Student: How does a nanobody grip a surface where greasy side chains lie among charged and polar ones? It has to cover the former without leaving the latter stripped of water and partners. Our target is a PDZ domain-containing protein from Polarella glacialis.

Target sequence: MGQKCCSQQRSCELEEPAVVVQLESVGTVLLHETIKEDIFTVILDKGVVKKLGVNVDDAPDPRGLTVVEITGGLAEKWNSENPEQKIKVGDIICEVNGESQRAAMLDRCKEDDKLVVRVLRIG

Starting nanobody: QVQLVESGGGLVQAGGSLRLSCAASGSGFRIQFMGWYRQAPGKQRELVAAINENGQWIYADSVKGRFTLSRDNAKNTVYLQMNSLKPEDTAVYYCNVATRDMYWGQGTQVTVSS

Predicted structure:
Amino acid sequence: MGQKCCSQQRSCELEEPAVVVQLESVGTVLLHETIKEDIFTVILDKGVVKKLGVNVDDAPDPRGLTVVEITGGLAEKWNSENPEQKIKVGDIICEVNGESQRAAMLDRCKEDDKLVVRVLRIG
Amino acid sequence: QVQLVESGGGLVQAGGSLRLSCAASGSGFRIQFMGWYRQAPGKQRELVAAINENGQWIYADSVKGRFTLSRDNAKNTVYLQMNSLKPEDTAVYYCNVATRDMYWGQGTQVTVSS
């Protein structure tokens, strides 16, 4: 009889409404879309100018290849022709010709003459 | 969120033609890029043709003069007209659309028999 007498463990836990996070294999893709705010697409064609003109950081970064220097070449040509979407130091190249893994992106930059490059601006 | 509907693949004899279509639908998005990539067995995926939001086009050298990319902006649809098909064009063709995020179609098989 006495033991159930309202020891006070209540749920004064206030209840925040329990936030049910349903993750895992099903909903992950939807959460992903709220993060990428400043991404743009650069098209580079190695016709007359063959040098890309971009040096990237050697350190692994799961987001992609961080631009550490613009040295001329196609990047400088793009920037002069596209002043509202320039490639800048600190930008992250996150995809080249459909590839998003670092080694594959570097291979596309070396081997392909036509490059569709996705650039993430962290602002 | 964007959904892509691809159509137009199939089996065709060399010298024949196919037209691929990719329609992007959804709400609240700005398309930065639409295009086509392809991947043959044992090979890496390669760019075929694409257009960005500024109207700049690019084609792989192997398809210039044979393939024509066109776009209907009112329908957010890109088309790839493939003429003079060769066995080397056999691949799975993927629509690729970029907004703030990147979306891939499910792939459509194109098989060119000799």

Tutor: Shape and chemistry must suit each other. Every structure and binding effect here is a computational prediction, with no experimental measurement behind it. Numbering runs sequentially along each chain, not by an antibody scheme. Each step mutates the parent, meaning the best design so far; the starting one has no reliable docked position.

Student: What does N54->E/Y59->N do in the binder's CDR2?

Tutor: The pair underperforms in silico. It adds a negative charge and removes an aromatic ring, but neither version docks convincingly, so contacts cannot explain the loss.

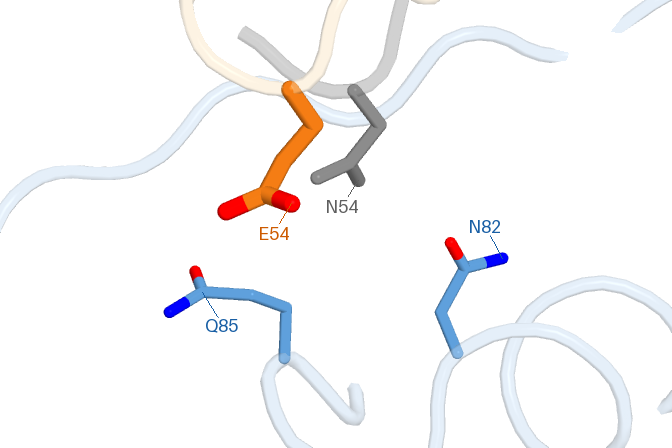
N54->E near target N82 and Q85, with the old side chain gray, the new one orange and target residues blue. The close-ups each come from a single predicted structure, whose polar contacts are dashed; only those that persist from model to model count as bonds in the text.

Student: And Y59->T/R100->G, spanning CDR2 and CDR3?

Tutor: Computed binding goes down. A ring and a positive charge disappear together, and with the placement still uncertain, neither can be singled out.

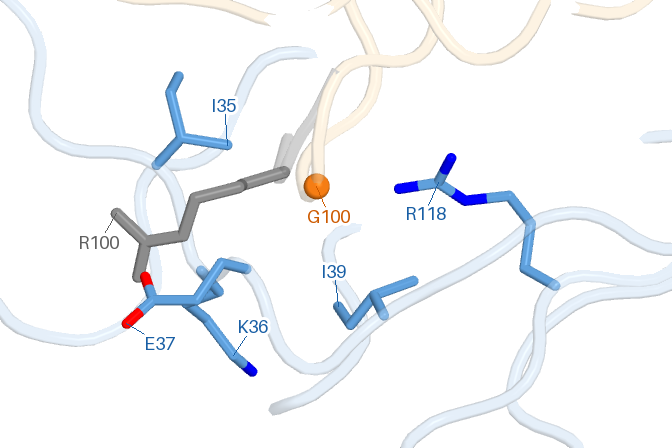
R100->G near target E37, I39 and R118, with the old binder laid onto the new pose.

Student: What about A98->P/D101->P in CDR3?

Tutor: This is predicted to diminish binding. Prolines restrict the backbone, but there is no trustworthy pose in which to judge that. The starting design remains the parent.

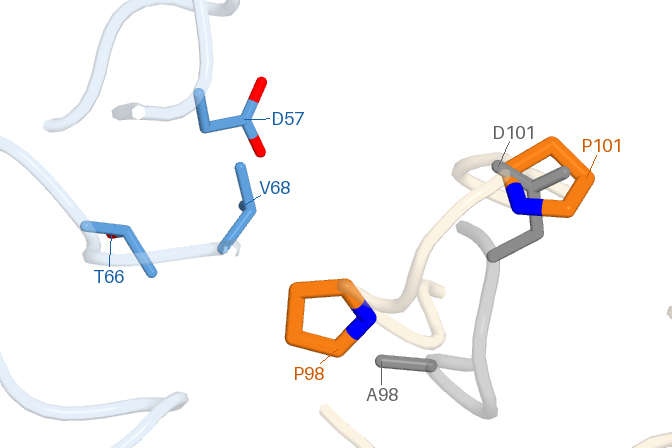
A98->P/D101->P near target D57, T66 and V68, with the old binder laid onto the new pose.

Student: What happens with F33->A in CDR1?

Tutor: It is expected to enhance affinity greatly. A well-defined pose appears, with binder A33 resting against target T41 on a strand. The phenyl ring probably obstructed a close approach that a methyl group allows. This becomes the parent.

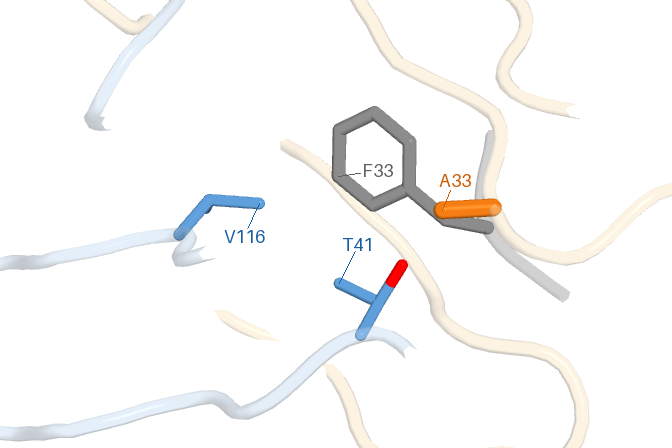
F33->A beside target T41 and V116.

Student: How does I58->T fare in CDR2?

Tutor: Computed binding is about level, so the parent stays. Isoleucine lies against target I43, D45 and K114, while the smaller threonine keeps only I43. The other contacts appear dispensable.

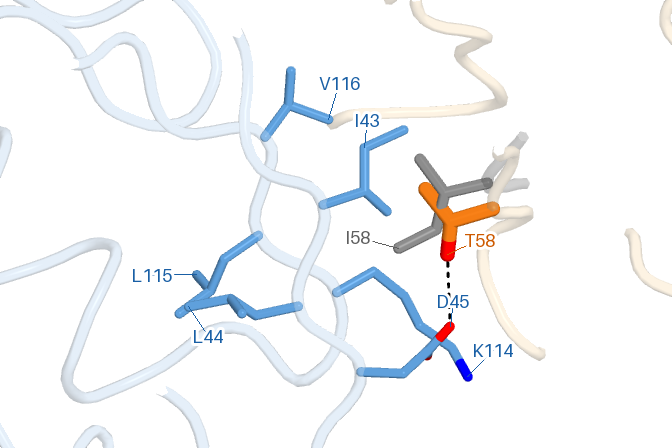
I58->T among target I43, D45 and K114.

Student: And N52->Y/I58->W in the same loop?

Tutor: Computed binding goes down sharply, and the pose becomes unreliable. Binder N52 had hydrogen-bonded to the backbone of target T41 and nestled against T41 and I43, with binder I58 also covering I43. The big rings may crowd this strand, though either could be responsible.

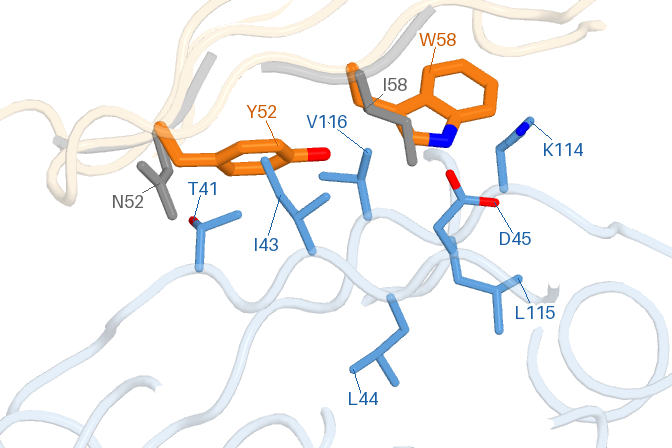
N52->Y/I58->W near target T41, I43 and K114, with the variant laid onto the earlier design's pose.

Student: What does A50->L do, also in CDR2?

Tutor: It is expected to reduce affinity. Both side chains touch target V116, but the binder's framework loses its hold: Y37's hydrogen bond to the backbone of target G98, R45's salt bridge to target E99, and L47's contact with target K114. Leucine may wedge the surfaces apart.

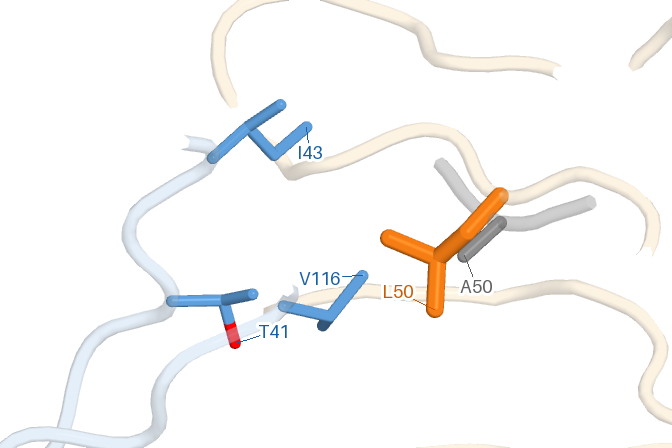
A50->L facing target T41, I43 and V116.

Student: What about R30->I in CDR1?

Tutor: Predicted binding hardly moves, and the mutation is not kept. Arginine's salt bridge to target D38 goes, and isoleucine finds no lasting partner. Such a bridge may gain little over hydration of the separate charges.

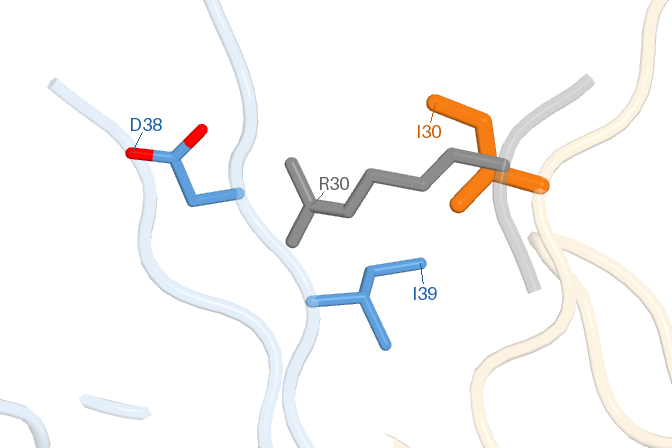
R30->I near target D38 and I39.

Student: And T99->Y in CDR3?

Tutor: It ties with the parent in silico and is set aside. The backbone hydrogen bond from this position to target R118 vanishes and the pose shifts. Binder E53 now engages target F40 and T41, and binder N96 bonds to target R118, while contacts with target I39, G98 and E99 are lost. The changes seem to cancel.

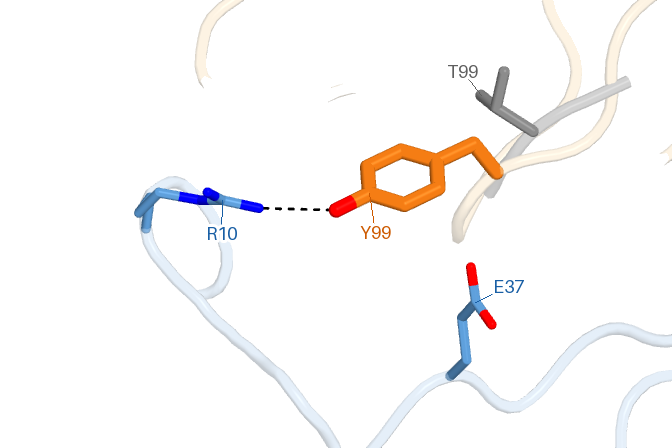
T99->Y with target R10 and E37.

Student: Does D101->N in CDR3 change anything?

Tutor: Computed binding is essentially unchanged, so the parent stands. Both side chains only graze target R118, suggesting that aspartate's charge contributes little.

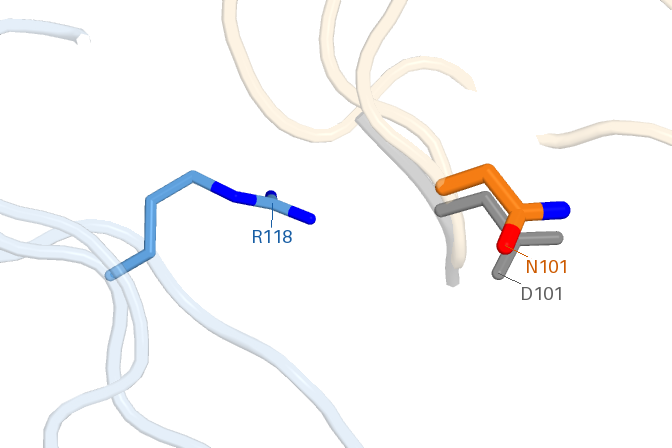
D101->N near target R118.

Student: What about its neighbor, M102->H?

Tutor: It underperforms in silico. Histidine keeps methionine's contact with target E95 and adds a hydrogen bond to it, while the backbone of binder D101 gains one to target R118. The contacts don't explain the loss; perhaps burying a polar ring costs more than these bonds repay.

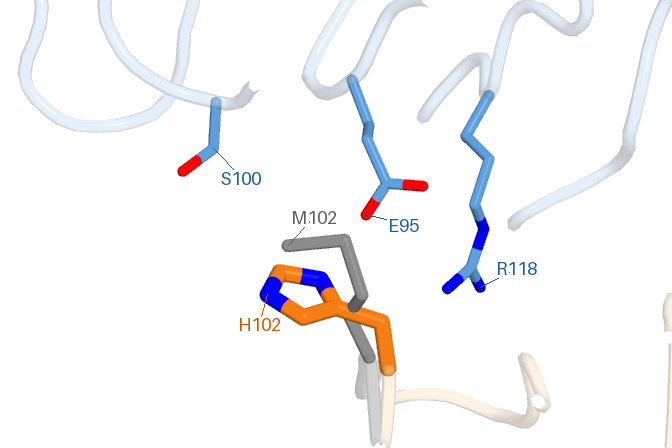
M102->H near target E95, S100 and R118.

Student: How does Y59->P/D101->Y turn out?

Tutor: It is predicted to diminish binding severely. Before and after, these positions merely brush target K114 and R118, respectively. Yet binder Q44 loses its hydrogen bond to target R108, R45 its bridge to target E99, and L47 its contact with target K114. Proline might distort the binder's strand, but the tyrosine's effect cannot be separated out.

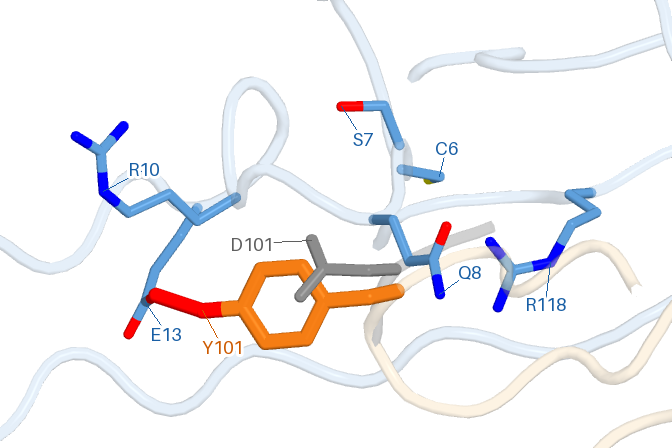
D101->Y with target Q8, R10, E13 and R118.

Student: And Q56->L in CDR2?

Tutor: Computed binding goes down steeply, and no dependable pose remains. Glutamine lies against target W78, in a helix, and hydrogen-bonds to target N82. Leucine offers a greasy surface but cannot make that bond, so the amide probably helps position the loop.

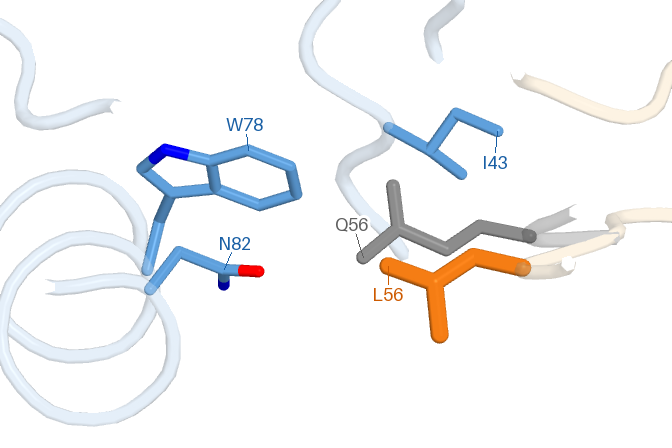
Q56->L near target I43, W78 and N82.

Student: What does N52->G do?

Tutor: It is expected to reduce affinity. Glycine gives up asparagine's hydrogen bond and packing at target T41, and scarcely reaches target I43. Binder Q32 moves from target I39 to F40 and T41, while binder Y37 loses target G98. Asparagine seems to hold the binder in register along the strand.

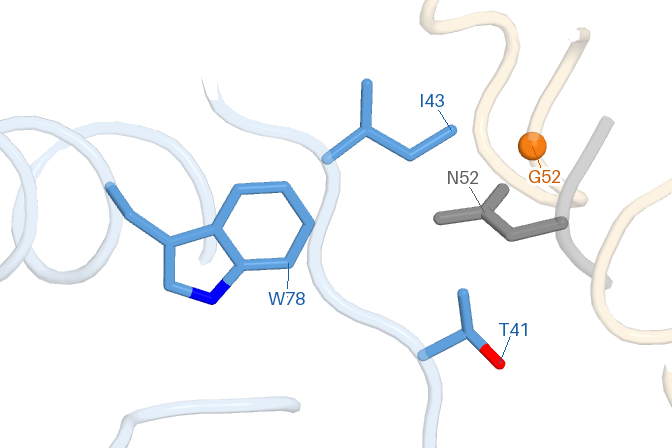
N52->G beside target T41, I43 and W78.

Student: What about Q32->N in CDR1?

Tutor: This is predicted to boost binding, and it becomes the parent. Glutamine rests on target I39, whereas asparagine only skims target I39, T41 and R118. Those contacts don't account for the gain, though a shorter amide may fit more easily.

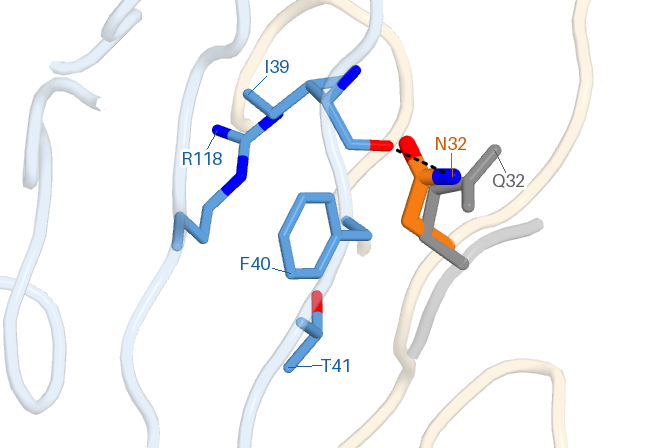
Q32->N among target I39, T41 and R118.

Student: And R100->Q in CDR3?

Tutor: Expected affinity stays much the same, so arginine is retained. Its salt bridge to target E37 and hydrogen bond to that residue's backbone both go, while the binder's backbone bond to target R118 survives. Again, a charge pair looks expendable.

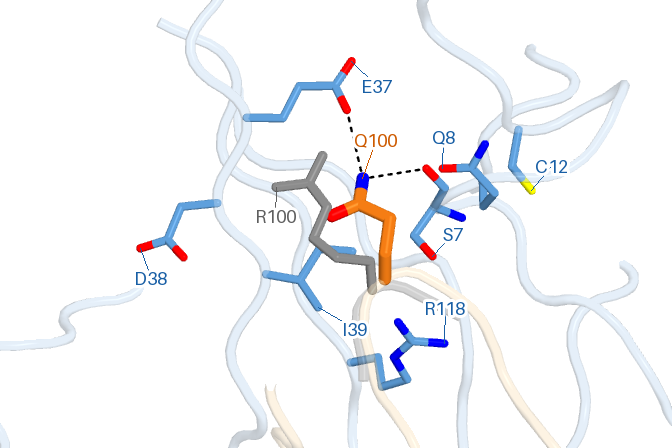
R100->Q near target E37, D38 and R118.

Student: How does E53->D fare in CDR2?

Tutor: Computed binding goes down. Glutamate hydrogen-bonds to target Q85, in a loop, but aspartate hardly reaches it. The charge is the same, so length is the likely issue.

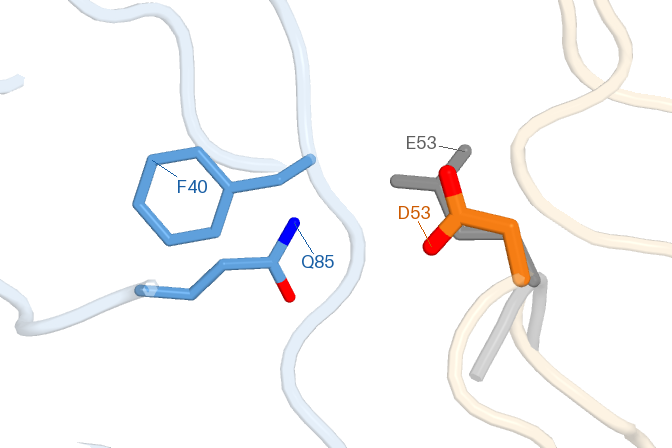
E53->D near target F40 and Q85.

Student: What about Y103->W in CDR3?

Tutor: It performs much like the parent in silico and is not adopted. Neither ring makes a persistent contact with the target, which fits the lack of change.

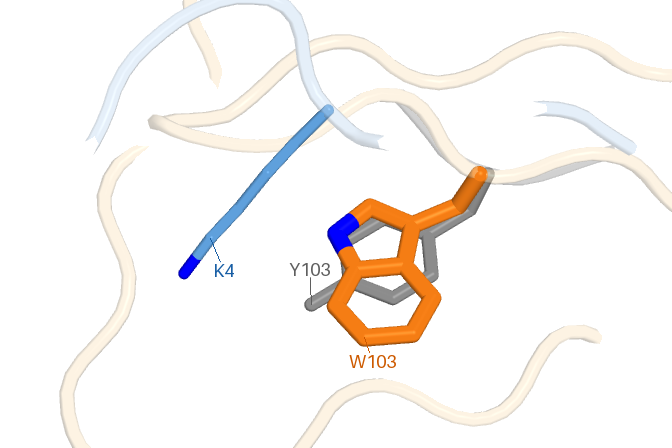
Y103->W with target K4.

Student: And W57->I/A98->G, across CDR2 and CDR3?

Tutor: The pair outperforms the parent in silico and is carried forward. Binder position 57 only grazes target I43 either way. At binder position 98, losing the methyl loosens contact with target R118. That arginine gains a hydrogen bond from binder N32 and loses one to the backbone of binder R100. Glycine may make room for this exchange, but neither mutation can be credited alone.

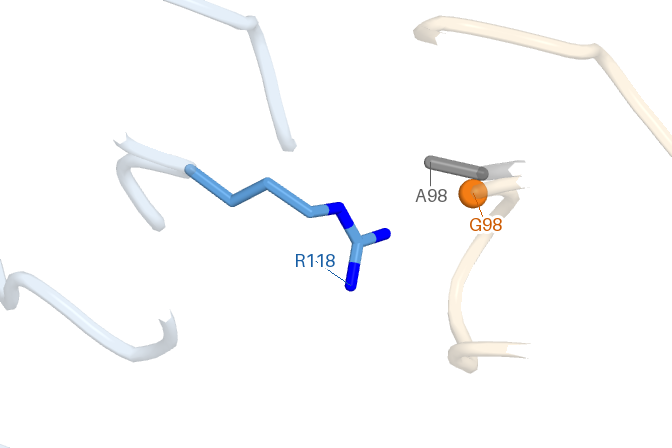
A98->G beside target R118.

Student: Which design comes out best overall?

Tutor: The one carrying Q32->N/F33->A/W57->I/A98->G. It far outperforms the start in silico, with a confidently modelled interface.

Final nanobody: QVQLVESGGGLVQAGGSLRLSCAASGSGFRINAMGWYRQAPGKQRELVAAINENGQIIYADSVKGRFTLSRDNAKNTVYLQMNSLKPEDTAVYYCNVGTRDMYWGQGTQVTVSS

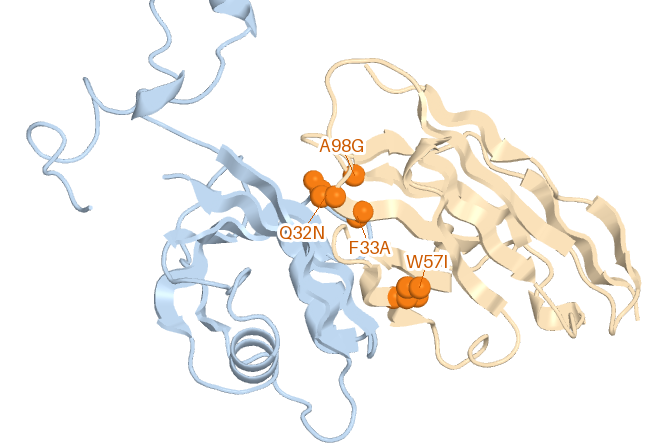
The final complex, target pale blue and binder pale orange, with side chains that differ from the start as orange spheres.

Student: So what does this target want from a binder?

Tutor: The predictions favor a close fit against the target strands bearing T41, I43, V116 and R118. That means small side chains at binder positions 33 and 50, and short amides at 32 and 52. In the final model both asparagines hydrogen-bond to target T41, and binder N32 also reaches target R118. Isoleucine at binder 57 and glycine at 98 are favored as a pair.

Beside the strands, the predictions favor polar groups with enough reach: binder Q56 for target W78 and N82, and binder E53 for target Q85. Binder I58 covers target I43, though threonine serves about as well, and methionine is preferred to histidine against target E95. The framework contributes too, with binder L47 against target K114 and V116, Y37 against target N97, and W104 against target G98.

The salt bridges from binder R30 and R100 each appear optional. What the predictions disfavor is bulk at binder 33 or 50, removing the amide at 52 or 56, and shortening the acid at 53. Paired aromatics at 52 and 58 also fare poorly, as do the proline-containing combinations.